A helical minibinder at the loops of a bacterial macro domain

A phenylalanine, set between a serine and a glycine-rich stretch of loop, was the most distinctive residue of the site on this macro domain-containing protein from a Gammaproteobacteria bacterium. Neighbouring loops added valines, tyrosines and an acidic pair. All structures and binding effects described here were inferred by computation, and none was observed in an experiment.

The target sequence was: MKIEVLQGDITTFEADVIVTAANSFLRGGGGVDGAVHLAAGPELLEELKRFNGCETGDAVITKAYELNAKYVIHAVGPVYEDGESGEDKLLASAYEKSIVLARSVDAKSILFPAISTGVYGYPLKPALTIAIDSIHEACEENEAAMKVAMVCFDQETCRVMKDLL

The starting binder, 84 residues long, was: MNKILGKAARALLEKYGLEGVLTAQQVRALALEMGPSAEGLEERIEAMIDQYLPDYSEENKAKIRELFREMAKVYIEAVEAAKQ

A model of the two together, with the target as the first chain:
């Protein structure tokens, strides 16, 4: 299974599923999540009110509304502290559960942001290593079923991702 | 800075009796979202409560306001210390 690397604003791409880097309240925020909510329109937030939040390391799925996708997966990554508080397992879980949810709706393509690497402060190289390993492990039993891409916001993230692949 | 905010979040949750109401991850996430600025702090705390915590009790909201006043101070001081 090959993970594609794209650079740009995740909301400008087309896929069956777009993943956003959500907070546990599921009420929007800054960064990627802010861009996703803006592009999807206000109905996204209304659908999210049905959930009673989402725990760190977990994910939920909604319609994509005005995004160029069928669904949005709202994945909640950890706020980084020191890397010794289980952040690696929480980040891995966010990726794994996103793949599980995408498969539950028979998605043929999925776009990921670099979860937790913005204001949440996860160091870039470890975070992307976890992303690659978690996506590969989650996809092993059905290797050809879904196209996966990482959409890197900037050139540095994109370069580190390509170096790790 | 991340360790400073984590330690503060855990201590302040205990101080205000909010451990069953918010997690340390949630406190840190909201503090990071608000940013390290004293400017308009009270208005930004209210906006954060309205956006993320609208259904919390007024008793808990009062405690949460106090907690985030202290978190903002810790965050501002940590950012300033890091610029030395």
């Amino acid at each position: 299974m090959k993970i594609e690397v794209l650079q740009g604003d995740i909301t400008t791409f087309e896929a069956d599923v777009i993943v956003t880097a959500a907070n546990s309240f599921l009420r929007g925020g800054g960064g990627v999540d802010g861009a996703v909510h803006l592009a999807a329109g206000p109905e996204l937030l209304e659908e999210l009110k049905r959930f009673n939040g989402c725990e760190t390391g977990d994910a939920v799925i909604t319609k994509a509304y005005e995004l160029n996708a069928k669904y949005v997966i709202h994945a909640v990554g950890p706020v980084y502290e020191d890397g010794e508080s289980g952040e690696d397992k929480l980040l891995a879980s966010a990726y794994e559960k996103s793949i599980v949810l995408a498969r539950s709706v028979d998605a043929k393509s999925i776009l990921f942001p670099a979860i937790s690497t913005g204001v949440y402060g996860y160091p870039l190289k470890p975070a992307l290593t976890i992303a690659i390993d978690s996506i590969h492990e989650a996809c092993e039993e059905n290797e050809a079923a879904m196209k996966v891409a990482m959409v890197c916001f900037d050139q540095e993230t994109c370069r580190v991702m390509k170096d790790l692949l | 800075m991340n360790k400073i905010l984590g330690k503060a979040a855990r201590a302040l949750l205990e101080k205000y009796g909010l451990e069953g109401v918010l997690t340390a991850q949630q406190v840190r996430a909201l503090a990071l979202e608000m940013g390290p600025s004293a400017e308009g702090l009270e208005e930004r705390i209210e906006a954060m409560i309205d956006q993320y915590l609208p259904d919390y009790s007024e008793e808990n909201k009062a405690k949460i306001r106090e907690l985030f006043r202290e978190m903002a101070k810790v965050y501002i001081e940590a950012v300033e210390a890091a610029k030395q």

In the starting model, binder residues L22, Q26, L30, Y52 and L53 surrounded that phenylalanine, the target's F25. The binder's second helix also lay against target V79, V119 and Y120, while its first helix met Y80, E81 and D82. Each variant carried one binder mutation and was compared with the reference, the best design up to that point.

Introducing K3N brought a predicted decline in binding. In the first helix, K3 had rested against target D82, whereas the shorter, neutral asparagine only grazed E81. Binder N2 gained a hydrogen bond to the backbone of target Y80, but this apparently did not make up for removing a positive charge from an acidic patch.

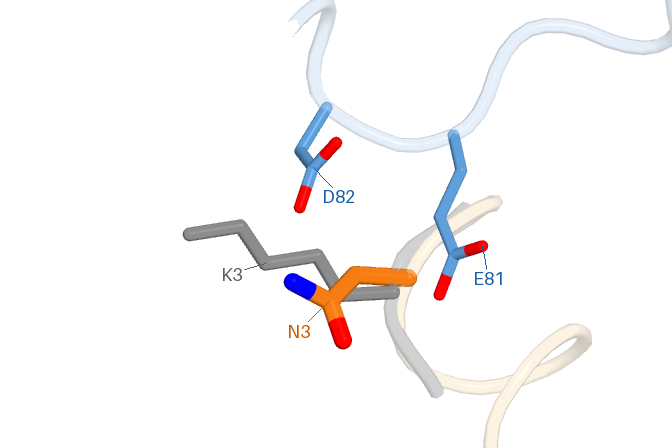
K3N beside target E81 and D82, with the old side chain in gray, the new one in orange and target residues in blue. Each close-up shows one of several predicted models, with close polar atoms joined by dashes; only those that persist from model to model count as bonds in the text.

The binder bearing R28F was predicted to hold the target about as well as the reference, which was retained. R28, in the second helix, had lain against target V79 and formed a salt bridge with E81. Phenylalanine touched both residues, so its nonpolar surface may have compensated for the lost charge pair.

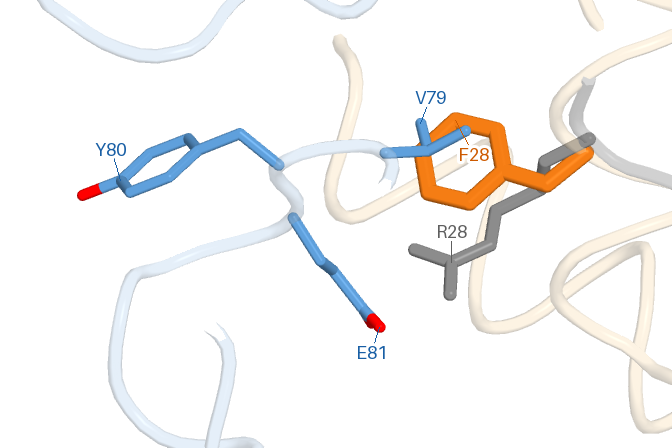
R28F with target V79, Y80 and E81.

P54E tended to improve binding in the calculations, and this variant became the reference. Neither proline nor glutamate made steady contact with the target from this binder loop, so the contacts did not explain the gain. An effect on the loop's conformation or the binder's charge was possible.

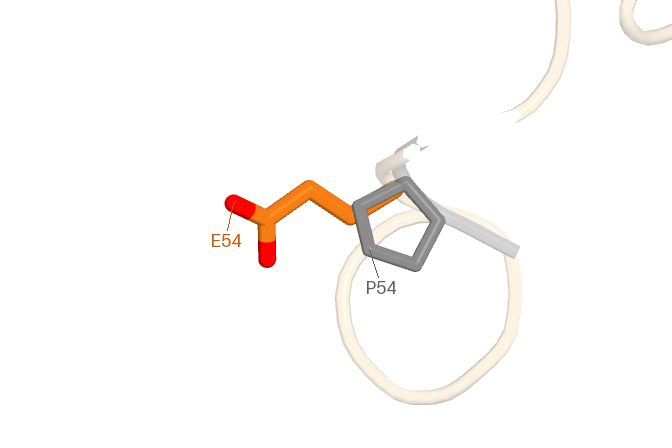
P54E, with no target residue near enough to be drawn.

The computed effect of R10I was a large loss of binding. From the first helix, R10 had formed a salt bridge with target E81, and isoleucine, short and uncharged, made no lasting contact. Binder N2 also left E81, although K3 moved against it. The long reach and positive charge of arginine probably helped secure this helix.

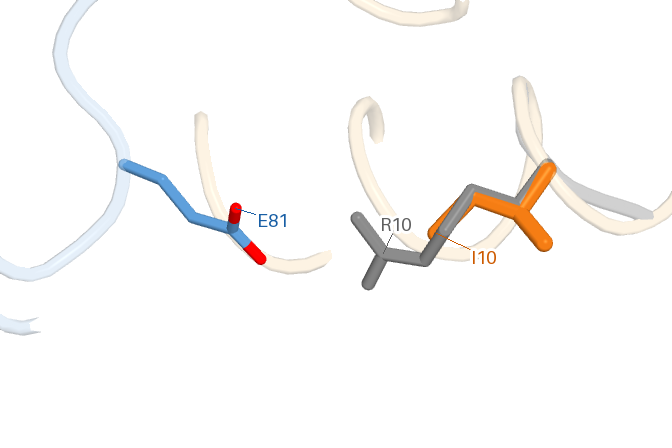
R10I with target E81.

The R28Y variant probably bound less strongly, according to the prediction. Tyrosine gave up the salt bridge with target E81, touched V79 and E81, and added a hydrogen bond to the Y80 backbone. Since phenylalanine had lost the same bridge without penalty, the contacts left the decline unexplained. Accommodating the extra hydroxyl may have carried a cost.

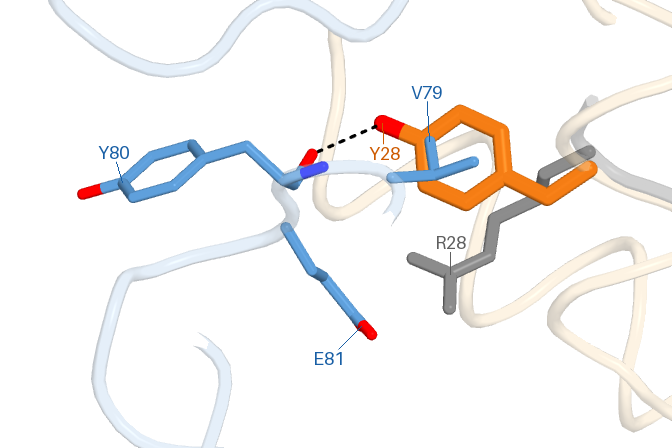
R28Y with target V79, Y80 and E81.

Put to the test, N2R would be expected to fall behind the reference. Near the start of the first helix, asparagine had lain against target E81. Arginine touched Y80 as well but formed no salt bridge, so it may have brought bulk and flexibility without a compensating charge pair.

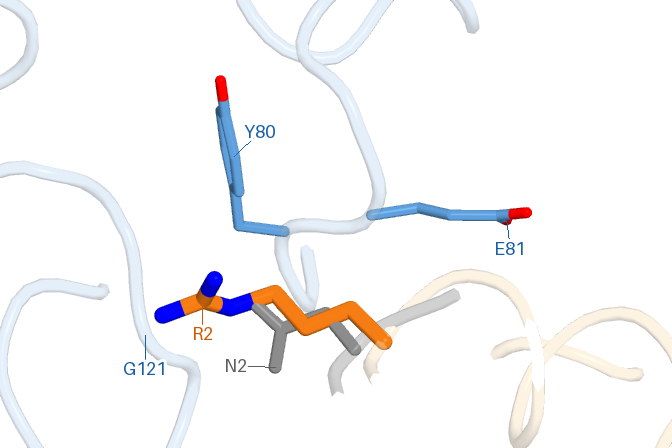
N2R with target Y80, E81 and G121.

With Q26Y came a steep drop in predicted binding. In the second helix, glutamine had hydrogen-bonded to target S24 while resting against F25. The tyrosine variant could not be placed reliably on the target, so its contacts were unknown. A rigid ring may have been too large for the crowded space around F25.

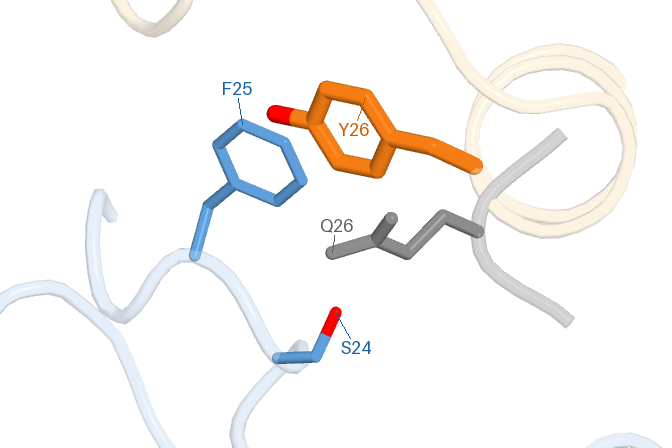
Q26Y with target S24 and F25.

The binder carrying E33I matched the reference in modelled binding and was not carried forward. In this reference, E33 of the second helix hydrogen-bonded to target N23, which isoleucine merely brushed. Binder L32 meanwhile gained contact with target Y120. Either the hydrogen bond was worth little, or the added packing offset its loss.

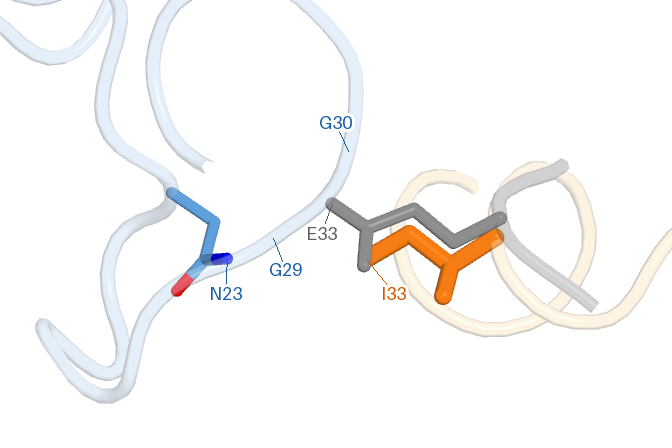
E33I with target N23, G29 and G30.

A29S, a turn earlier in that helix, tended to leave computed binding alone, and alanine was kept. Both small side chains sat against target Y120, and the serine hydroxyl found no partner on the target. New contacts elsewhere, from binder R28 to the Y80 backbone and from L32 to Y120, brought no evident benefit.

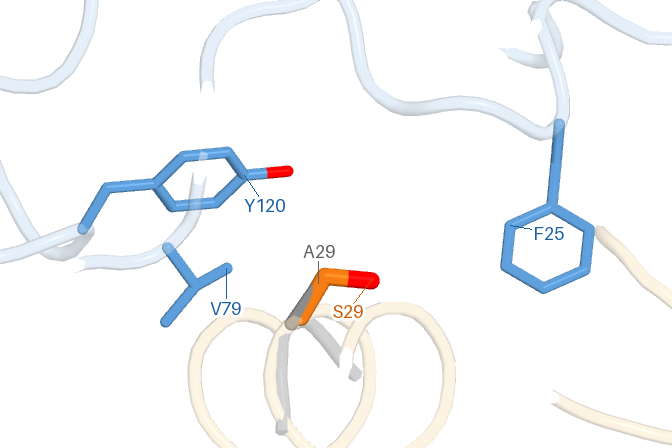
A29S with target F25, V79 and Y120.

For A29N, predicted target engagement was sharply reduced. Asparagine kept alanine's contact with target Y120 and added a hydrogen bond to it, while binder Q25 lost contact with target P78. The amide may have fitted awkwardly enough to disturb its neighbours, at a cost that the new bond could not repay.

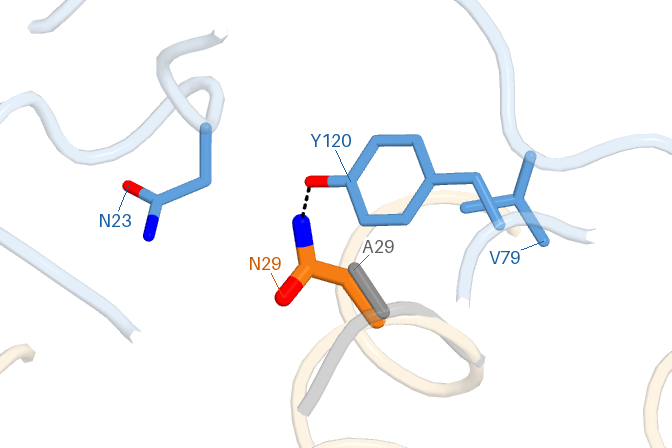
A29N with target N23, V79 and Y120.

The A29E variant was predicted to bind more strongly and became the reference. Where alanine had touched only target Y120, glutamate also reached N23 and S24, hydrogen-bonding to both the side chain and backbone of S24. Binder Q26 gave up its own bond to S24, while Q25 gained hydrogen bonds to target T56 and the G77 backbone. Glutamate's extra length probably let it reach donors that serine and asparagine had missed, and a carboxylate is well suited to accepting from a hydroxyl and a backbone NH together.

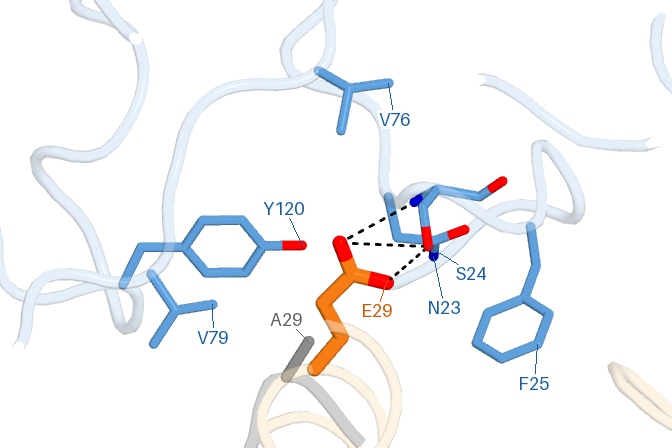
A29E with target N23, S24, F25, V76, V79 and Y120.

If tested, K7F should come out level with the reference, the calculations suggested, and it was not adopted. Lysine and phenylalanine alike only skimmed target E81 from the first helix, consistent with a peripheral position where side-chain chemistry mattered little.

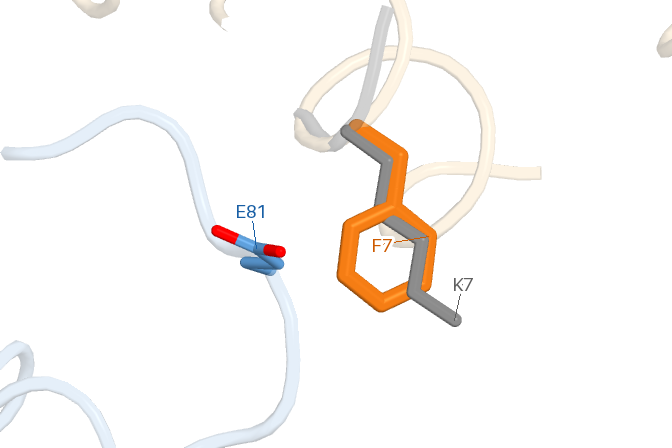
K7F with target E81.

Introducing E29H produced a large decline in modelled binding. Histidine touched target N23, F25 and Y120 but lost glutamate's hydrogen bonds to S24. Binder Q26 recovered its bond to S24, while Q25 let go of T56 and G77. This reversal supported the inference that the carboxylate organized a polar network which a bulky ring could not sustain.

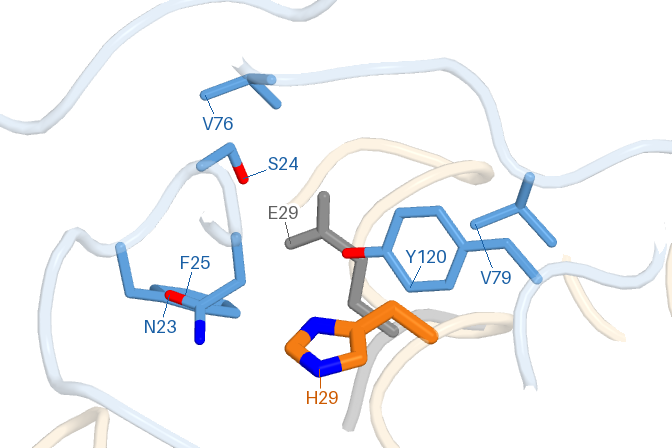
E29H with target N23, S24, F25, V76, V79 and Y120.

The binder bearing L53F was expected to hold the target less well than the reference. Both residues met target F25 from the loop after the third helix. With phenylalanine, however, binder E33 left target G29 and G30 for N23, and the first helix rearranged its contacts. The larger ring may have shifted how the binder was seated.

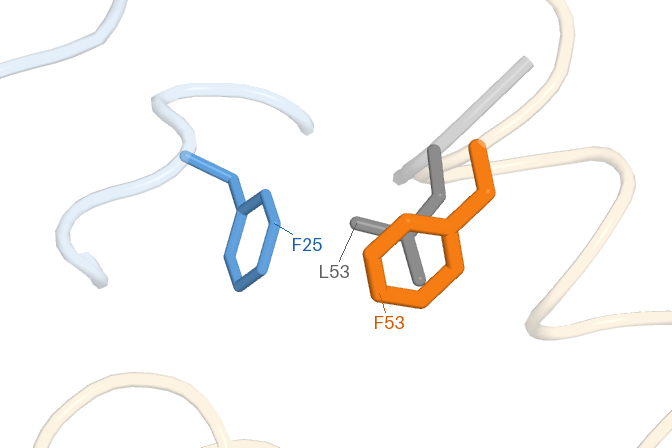
L53F with target F25.

L32E tended to make no difference to predicted binding, and leucine stayed. From the second helix it had covered target V79, V119 and Y120, whereas glutamate touched only V119, and the salt bridge between binder R28 and target E81 disappeared. The contacts did not explain why these losses were tolerated.

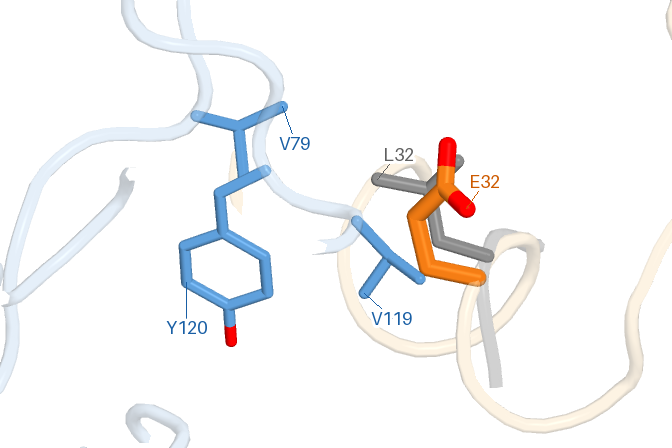
L32E with target V79, V119 and Y120.

The effect of Y52E was a severe weakening of computed binding. In the third helix, tyrosine had lain across target F25, R27 and G28 and hydrogen-bonded to the G28 backbone. Glutamate touched only R27, without forming a salt bridge, and binder E33 lost its hold on G29 and G30. A broad ring probably suited this loop, where glycine leaves the backbone accessible.

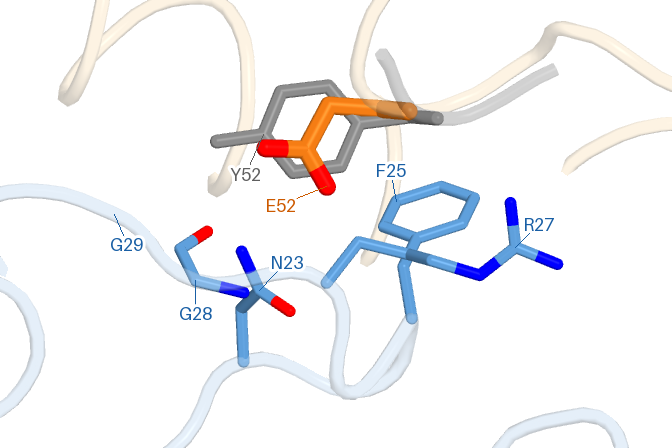
Y52E with target N23, F25, R27, G28 and G29.

The best design overall combined P54E and A29E. It was predicted to bind far better than the starting binder, and its interface was modelled with confidence.

Its sequence was: MNKILGKAARALLEKYGLEGVLTAQQVRELALEMGPSAEGLEERIEAMIDQYLEDYSEENKAKIRELFREMAKVYIEAVEAAKQ

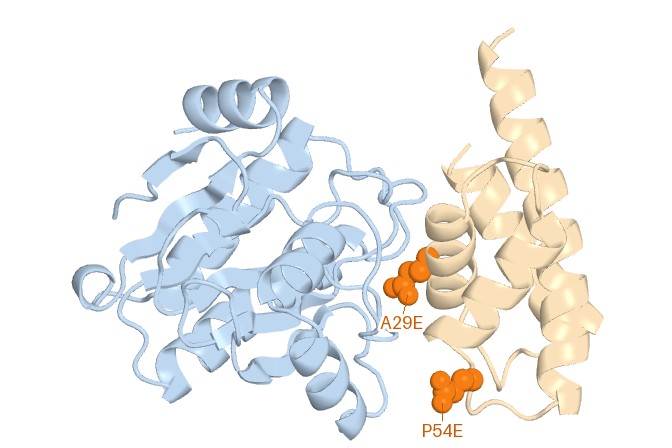
The final complex, with the target in pale blue, the binder in pale orange and the side chains changed by P54E and A29E as orange spheres.

The predictions favored a binder that enclosed target F25, with tyrosine at binder position 52 spanning the glycine-rich loop, leucine at 53 and glutamine at 26. At position 29 they favored glutamate, long enough to hydrogen-bond with target S24, accompanied by Q25 reaching T56 and the backbone of G77 and V79. Facing the target's acidic E81 and D82, they favored arginine at binder position 10 and lysine at 3. Glutamate at 54 was also preferred, for reasons the contacts did not reveal.

Binder positions 7, 32 and 33 tolerated the changes tried, and 28 accepted phenylalanine but not tyrosine. The predictions argued against new rings at 26 or 53, asparagine or histidine at 29, arginine at 2, and removal of the ring at 52 or the positive charges at 3 and 10. An added hydrogen bond was not enough on its own, and the modelled gain at the interface came where the new side chain and its neighbour Q25 found partners together.